# A nanobody against a CopC domain

The surface covered by this nanobody lay on a bacterial CopC domain-containing protein, where a patch of β-strands and the neighbouring loops mixed hydrophobic side chains with polar and charged ones. All structures and outcomes described here were computed predictions, not laboratory measurements.

Target sequence: MKRVILSLLLIVAASSATLEGHAFLERAEPAVGSAVQQSPRQVGIWFSEEIEPALSTIQIFDASGKEVDKHDVHLDRSNHALLRISLQPLQVGTYKVVWRVGSIDTHVTKGSFTFRVVR

Starting nanobody: EVQLVESGGRLVRTGGSLRLSCAASGFTISTYPPGWFRQAPGKEREVVAAINPVGGYTWHADFVKGRFTISRDNAKNTVYLQMNSLKPEDTAVYYCAALGAAPLDTEDDEGDYWGQGTQVTVSS

Backbone model:
């Protein structure tokens, strides 16, 4: 079984800065490590370069490991460095966002972050 | 259990054609369609082709564009790579991989699944 996807590498992608031709997370909504008081309807992630959506996924998991996104990852219509994905209504709790993206020049990177829904 | 089983790799002549299959079990490919990757000896693994789950749009790397075509059959839970006009530089182990199809309960953040690979060899 190959779970060799360099998840450790992708966790540090934001700190590794811009490798040539590699996209990294610049910001997210909900923001990395943030707490939000209302269930967000969407996750958006801004990357350092344009993204090829066919090479890209975003998944969101609750604390039990249940996937809570709608599997509809797509580019923003006006910003091809912004990936979006819709969410099911979320309960209070911690959520893990796991992303993998291919840049236009075919380099694939991945990472993860969390956010919380409170109250 | 999630499984990806590649098949169809063999020895073919330059200019020949070959169809690879990736049969998936344990998940539905319509949600996480497996993509095709390859690794030649001494080279890094590279992405060959993929399918966007939304809208079904396909993507092919420039080095195979016009020669390879990814497709899927959701009823058979299978993804294909049709390889035409094969060249010796296409010689590699070809893998299918389903990003995010594995349970997120391990050290891996996404739960990606990879097949074991199938060897394609293109002779002169």
């Amino acid at each position: 079984m190959k779970r060799v996807i360099l998840s450790l590498l992708l966790i540090v992608a934001a700190s590794s800065a811009t490798l040539e031709g590699h996209a990294f997370l610049e910001r997210a909504e909900p923001a990395v490590g943030s707490a939000v008081q209302q269930s967000p309807r969407q996750v958006g992630i801004w990357f350092s370069e344009e993204i090829e959506p066919a090479l890209s996924t975003i998944q969101i998991f609750d604390a039990s490991g249940k996937e809570v996104d709608k599997h509809d990852v797509h580019l923003d219509r006006s910003n091809h460095a912004l990936l979006r994905i819709s969410l099911q209504p979320l309960q209070v709790g911690t959520y893990k966002v796991v992303w993998r993206v291919g840049s236009i020049d075919t380099h694939v990177t991945k990472g993860s972050f969390t956010f919380r829904v409170v109250r | 259990e999630v499984q990806l089983v590649e098949s169809g790799g063999r020895l073919v002549r330059t200019g020949g054609s070959l169809r690879l299959s990736c049969a998936a079990s344990g998940f539905t490919i319509s949600t996480y369609p497996p993509g095709w990757f390859r690794q030649a000896p001494g080279k890094e693994r590279e992405v060959v082709a993929a399918i966007n789950p939304v809208g079904g749009y396909t993507w092919h790397a420039d080095f195979v564009k016009g020669r390879f075509t990814i497709s899927r059959d959701n009823a058979k839970n299978t993804v294909y790579l049709q390889m035409n006009s094969l060249k010796p530089e296409d010689t590699a182990v070809y893998y299918c991989a389903a990003l995010g199809a594995a349970p997120l309960d391990t050290e891996d953040d996404e739960g990606d699944y990879w097949g074991q690979g199938t060897q394609v060899t293109v002779s002169s």

Numbering runs sequentially along each chain and follows no antibody scheme. Target residues are labelled as such, and all others belong to the binder, whose binding loops are CDR1, CDR2 and CDR3. Each round edited the parent, the best design up to that point.

## Around the target's Gln59 strand

Round 1 combined Ala50 to Tyr in CDR2 with Gly100 to Leu in CDR3, and binding was expected to decrease. Ala50 had rested against target Ala54, and the Gly100 backbone had hydrogen-bonded to target Gln59. The variant could not be placed reliably. Crowding was plausible, but neither edit could be blamed alone.

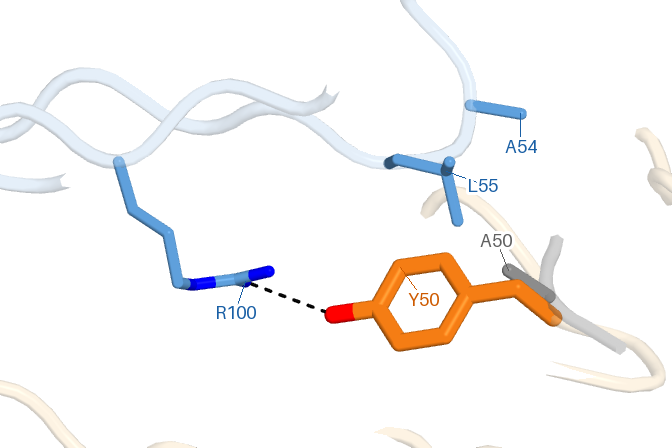
Ala50 to Tyr near target Ala54, Leu55 and Arg100, with the old side chain gray, the new one orange and target residues blue. Throughout, dashed lines are the polar contacts of just the one model drawn; only those that persist from model to model count as bonds in the text.

In round 2, with Glu110 to Asn in CDR3, the complex was predicted to form about as readily. Both residues lay against target Val98, suggesting that the negative charge added little there. The parent kept Glu110.

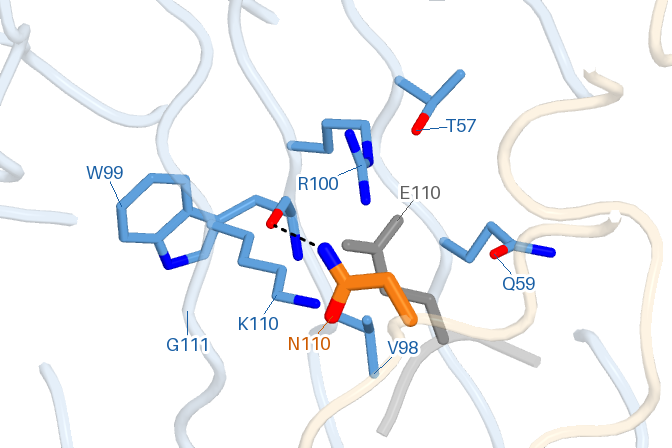
Glu110 to Asn near target Thr57, Gln59, Val98, Trp99, Arg100 and Lys110.

Round 3 introduced Tyr32 to Thr in CDR1, and the computed verdict was impaired binding. Tyrosine had hydrogen-bonded to target Gln59, Glu67 and His71 while leaning on that histidine. Threonine, whose hydroxyl probably could not reach as far, gave no dependable binding orientation.

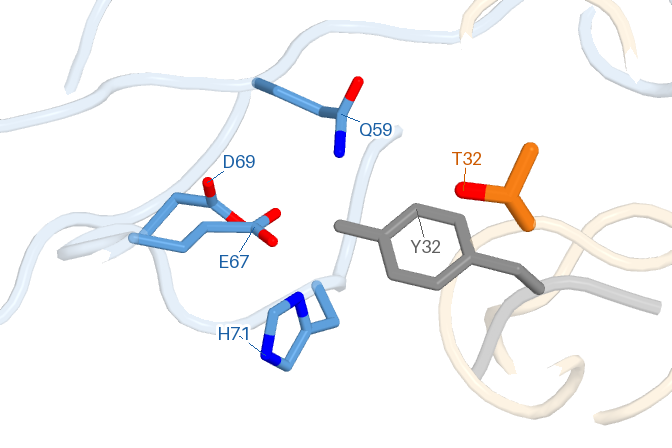
Tyr32 to Thr near target Gln59, Glu67, Asp69 and His71.

Against the same parent, Tyr32 to Asp in round 4 lowered predicted affinity. Placement was again uncertain. Aspartate lacked the ring and the reach of tyrosine, and target Glu67 may also have repelled its charge.

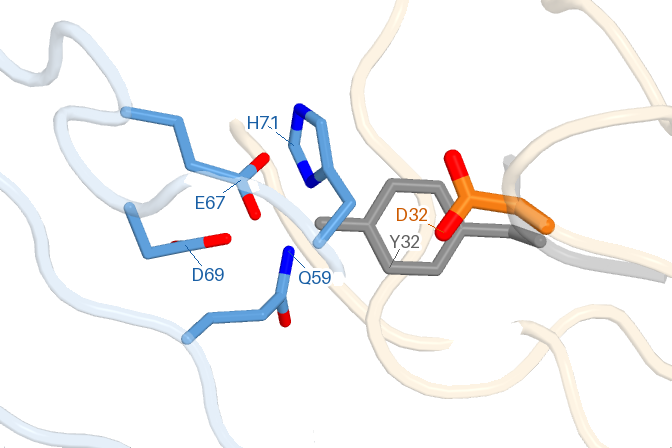
Tyr32 to Asp, laid onto the parent's pose, near target Gln59, Glu67, Asp69 and His71.

When round 5 put Gly100 to Pro into CDR3, predicted affinity rose sharply. Proline gave up the backbone hydrogen bond to target Gln59 and only grazed the surface, but the binder shifted. Ala101 now bonded through its backbone to target Gln59 and met target Val98, while Asn52 traded contact with target Ala54 for a hydrogen bond to the target Val73 backbone. Proline restricts a backbone that glycine leaves flexible, so it may have helped by positioning its neighbours. This variant became the parent.

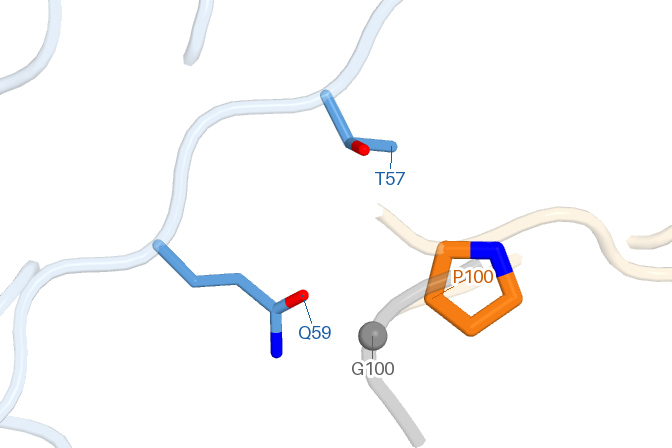
Gly100 to Pro near target Thr57 and Gln59.

In silico, Ile51 to Tyr in round 6 lowered affinity. Either side chain at this CDR2 position merely brushed target Ala54, so the effect appeared indirect. The binder moved, gaining a hydrogen bond from Glu44 to target His107 but separating Thr31 from target His71 and Tyr32 from target Gln59.

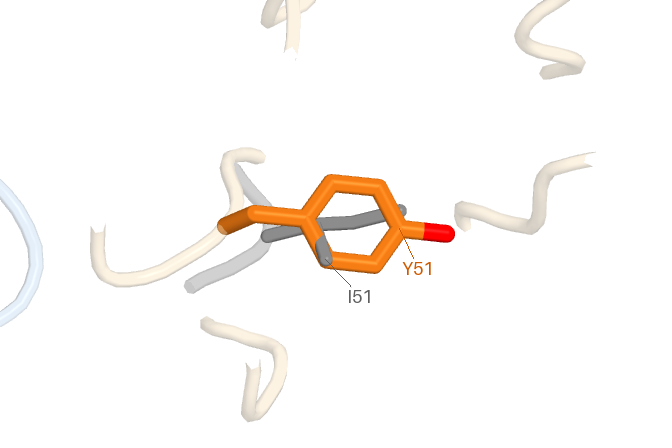
Ile51 to Tyr, with the parent laid onto the new pose and no target residue close enough to draw.

With Tyr32 to Gly in round 7, binding was expected to decrease greatly. The tyrosine had lain against target Gln59 and hydrogen-bonded to both it and target Glu67; without it, no convincing pose emerged. As with threonine and aspartate, a smaller residue apparently could not replace the phenol ring.

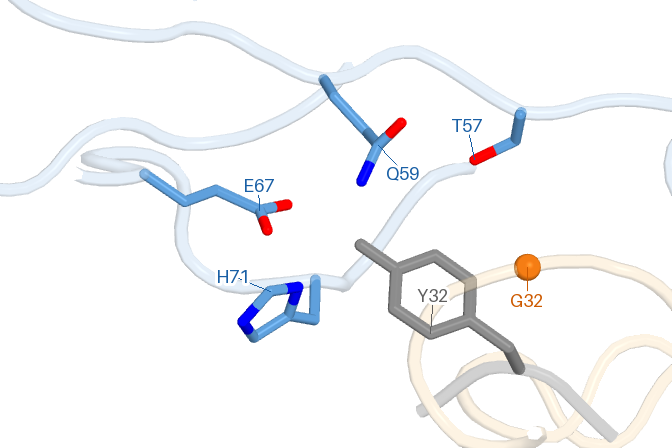
Tyr32 to Gly near target Thr57, Gln59, Glu67 and His71.

## The target's Arg100 and Glu52 regions

After Asp112 to Asn in round 8, the complex was predicted to form far less readily. This CDR3 aspartate had made a salt bridge with target Arg100, which asparagine scarcely touched. Tyr32, Asn52 and Ala101 also lost contacts. Because aspartate and asparagine are nearly the same size, the result pointed to the charge.

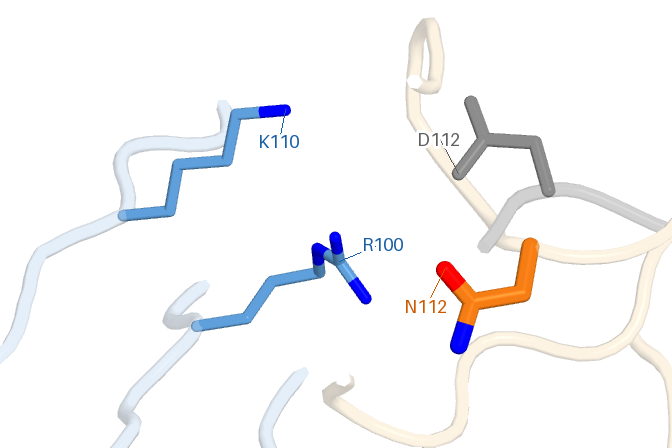
Asp112 to Asn near target Arg100 and Lys110.

Round 9 introduced Tyr57 to Gly in CDR2 and Leu99 to Phe in CDR3, and the computed verdict was severely impaired binding. Tyr57 had covered target Glu52, Pro53 and Ala54, hydrogen-bonding to the glutamate, while Leu99 had leaned on target Arg100. The variant had no trustworthy placement, and the two effects could not be separated.

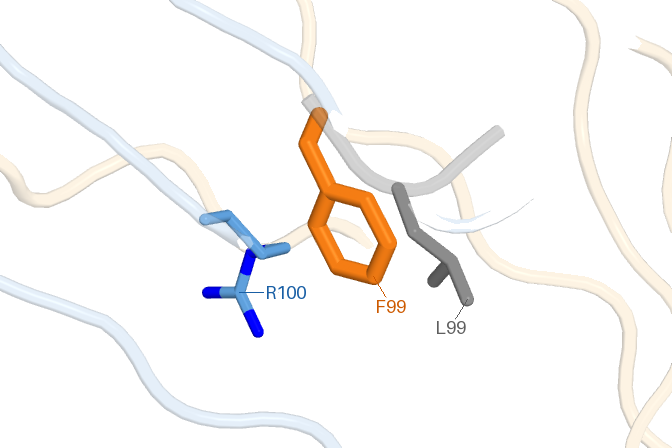
Leu99 to Phe near target Arg100.

Relative to the parent, Trp59 to Thr in round 10 greatly lowered predicted affinity. The broad indole in CDR2 had spanned target Glu52, Leu55 and Thr106. Threonine reached only target Glu52 and Ala54, probably leaving hydrophobic surface uncovered.

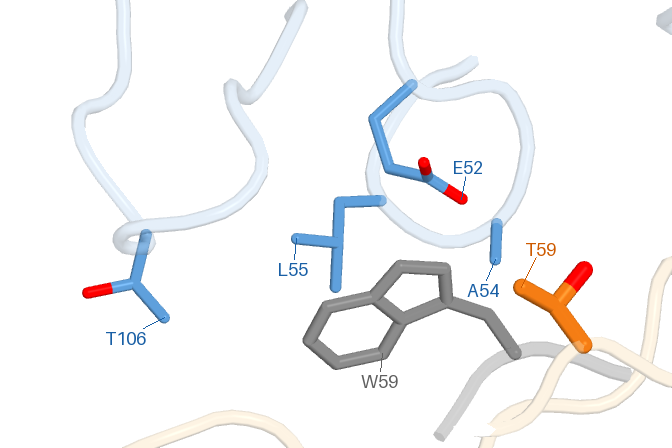
Trp59 to Thr near target Glu52, Ala54, Leu55 and Thr106.

When round 11 put Trp59 to Lys into the binder, predicted affinity fell. Lysine touched only target Glu52 and formed no salt bridge despite its opposite charge. Both replacements thus lost target Leu55 and Thr106, suggesting that this position depended on breadth of coverage.

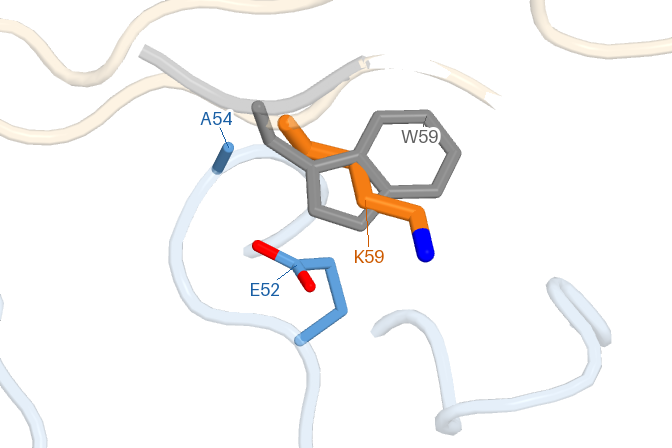
Trp59 to Lys near target Glu52 and Ala54, with the parent laid onto the new pose.

## The target's Gln59 and Phe61 patch

In silico, Ala102 to Leu in round 12 lowered affinity steeply. This CDR3 alanine had sat against target Phe61, its backbone hydrogen-bonded to target Gln59. With leucine both interactions disappeared, and the binder shifted, taking Leu99 off target Arg100 and Ala101 off target Val98. The larger side chain probably kept the loop from approaching the strands closely.

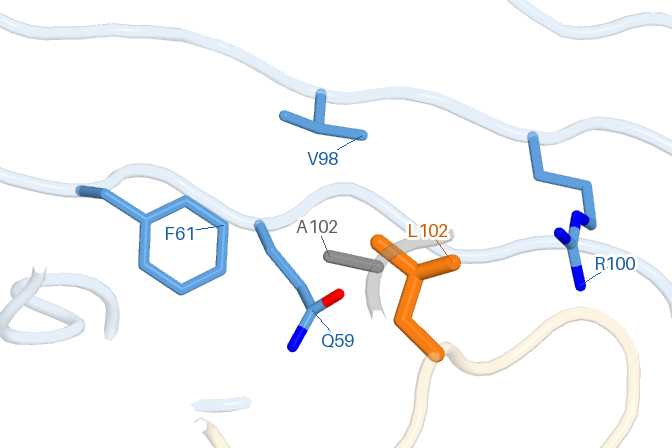
Ala102 to Leu near target Gln59, Phe61, Val98 and Arg100.

Round 13 paired Ala102 to Leu with Asp112 to Ser, and binding was expected to decrease greatly. Leucine again lost the alanine's interactions, and serine made no lasting contact in place of the salt bridge. In the shifted pose Ala101 left target Val98 and Trp99, and a new hydrogen bond from Asn52 to the target Pro53 backbone evidently did not compensate.

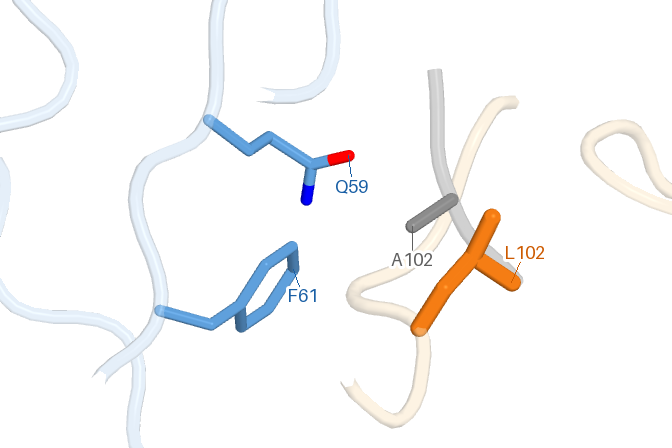
Ala102 to Leu near target Gln59 and Phe61.

## The target's His71 loop and basic strand residues

With Thr31 to Phe in round 14, the complex was predicted to form more readily. Both residues at this CDR1 position contacted target His71, but an aromatic ring may have offered the histidine a broader surface. Tyr57 also gained a hydrogen bond to the target Leu75 backbone. The edit was carried forward alongside Pro100.

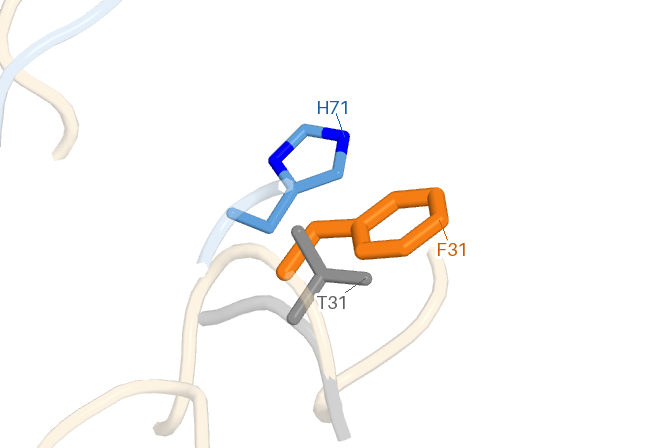
Thr31 to Phe near target His71.

Round 15 introduced Leu99 to Phe with Glu110 to Asp, and the computed verdict was impaired binding. Phenylalanine preserved contact with target Arg100, and Asp110 made a backbone hydrogen bond to target Lys110, where the parent's glutamate had no stable partner. Among other rearrangements, Pro33 met target Ser56 and Thr57, but Tyr32 lost its bond to target Gln59 and Trp59 left target Leu55. The losses may have outweighed the gains, though neither edit was tested alone.

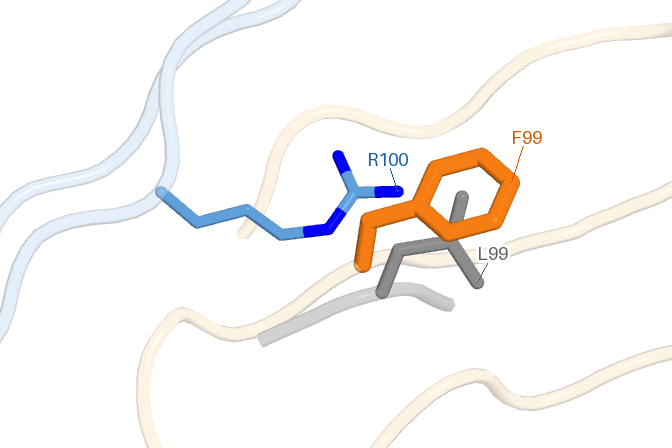
Leu99 to Phe beside target Arg100.

When round 16 put Pro34 to Val into CDR1 and Val54 to Pro into CDR2, predicted affinity rose. Position 34 made no consistent target contact before or after. Pro54 kept the valine's contact with target Asp72 and added target His71, while Pro33 settled against target Leu55 and Thr57. Asn52 switched backbone partners from target Val73 to target Pro53, and Tyr32 lost its hydrogen bonds. Either edit could have improved the fit by reshaping its loop, and both passed into the new parent.

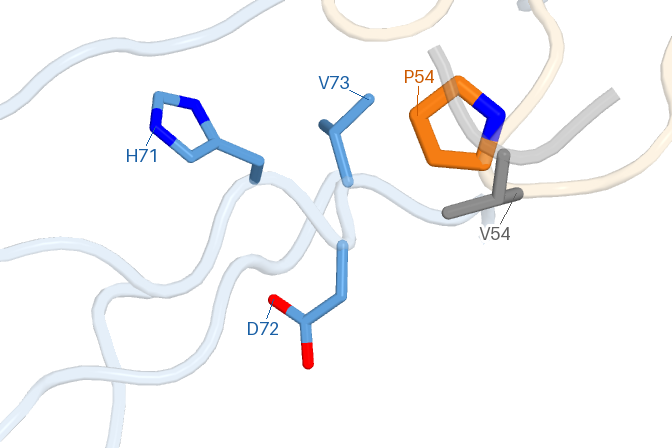
Val54 to Pro near target His71, Asp72 and Val73.

In silico, Asp112 to Tyr in round 17 lowered affinity sharply. The aspartate had by then formed salt bridges with both target Arg100 and Lys110. Tyrosine instead lay against target Leu55, Thr106 and Val108, while Trp59 lost target Thr106 and Ala101 lost target Val98 and Trp99. New packing, some of it from the framework, seemed a poor substitute for the paired charges.

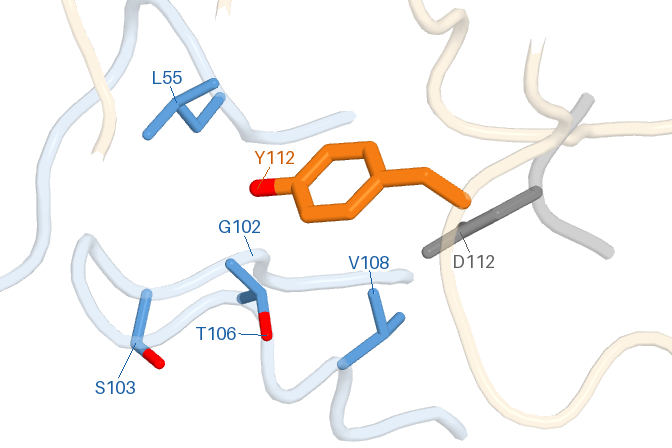
Asp112 to Tyr near target Leu55, Gly102, Ser103, Thr106 and Val108, with the parent laid onto the new pose.

With Tyr57 to Pro in round 18, binding was expected to decrease. Tyrosine had bridged two loops, touching target Pro53, Ala54, His74 and Leu75 and hydrogen-bonding to that leucine's backbone. Proline, presumably too short to span them, only skimmed target Ala54. Asp112 also lost its salt bridge to target Lys110.

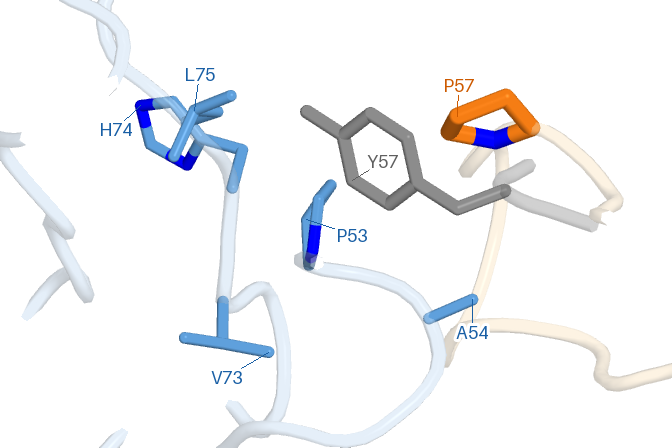
Tyr57 to Pro near target Pro53, Ala54, Val73, His74 and Leu75.

## The whole interface

The best design came from round 16 and carried Thr31 to Phe, Pro34 to Val, Val54 to Pro and Gly100 to Pro. Its interface was modelled with confidence, and it was predicted to bind far better than the start.

Final nanobody: EVQLVESGGRLVRTGGSLRLSCAASGFTISFYPVGWFRQAPGKEREVVAAINPPGGYTWHADFVKGRFTISRDNAKNTVYLQMNSLKPEDTAVYYCAALPAAPLDTEDDEGDYWGQGTQVTVSS

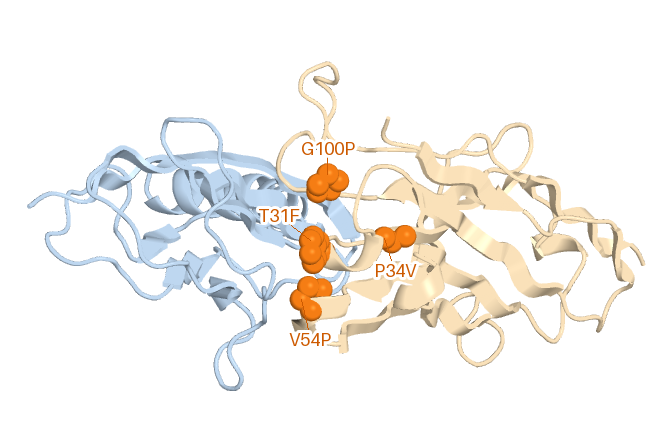
The final complex, with the target pale blue, the binder pale orange and the side chains that differ from the start as orange spheres.

On the strands, the predictions favored a close-fitting CDR3: proline at 100, followed by small alanines at 101 and 102 whose backbones bonded to target Gln59, and a negatively charged aspartate at 112 facing target Arg100 and Lys110. Around these they favored aromatic side chains, with Phe31 on target His71, Tyr32 on target Gln59, Tyr57 between two target loops and Trp59 across target Glu52 and Thr106. Val34 and Pro54 were supported only as a pair, and position 110 tolerated loss of its charge in the starting design. The predictions argued against removing the rings at 32, 57 or 59, adding bulk at 51 or 102, and neutralizing 112.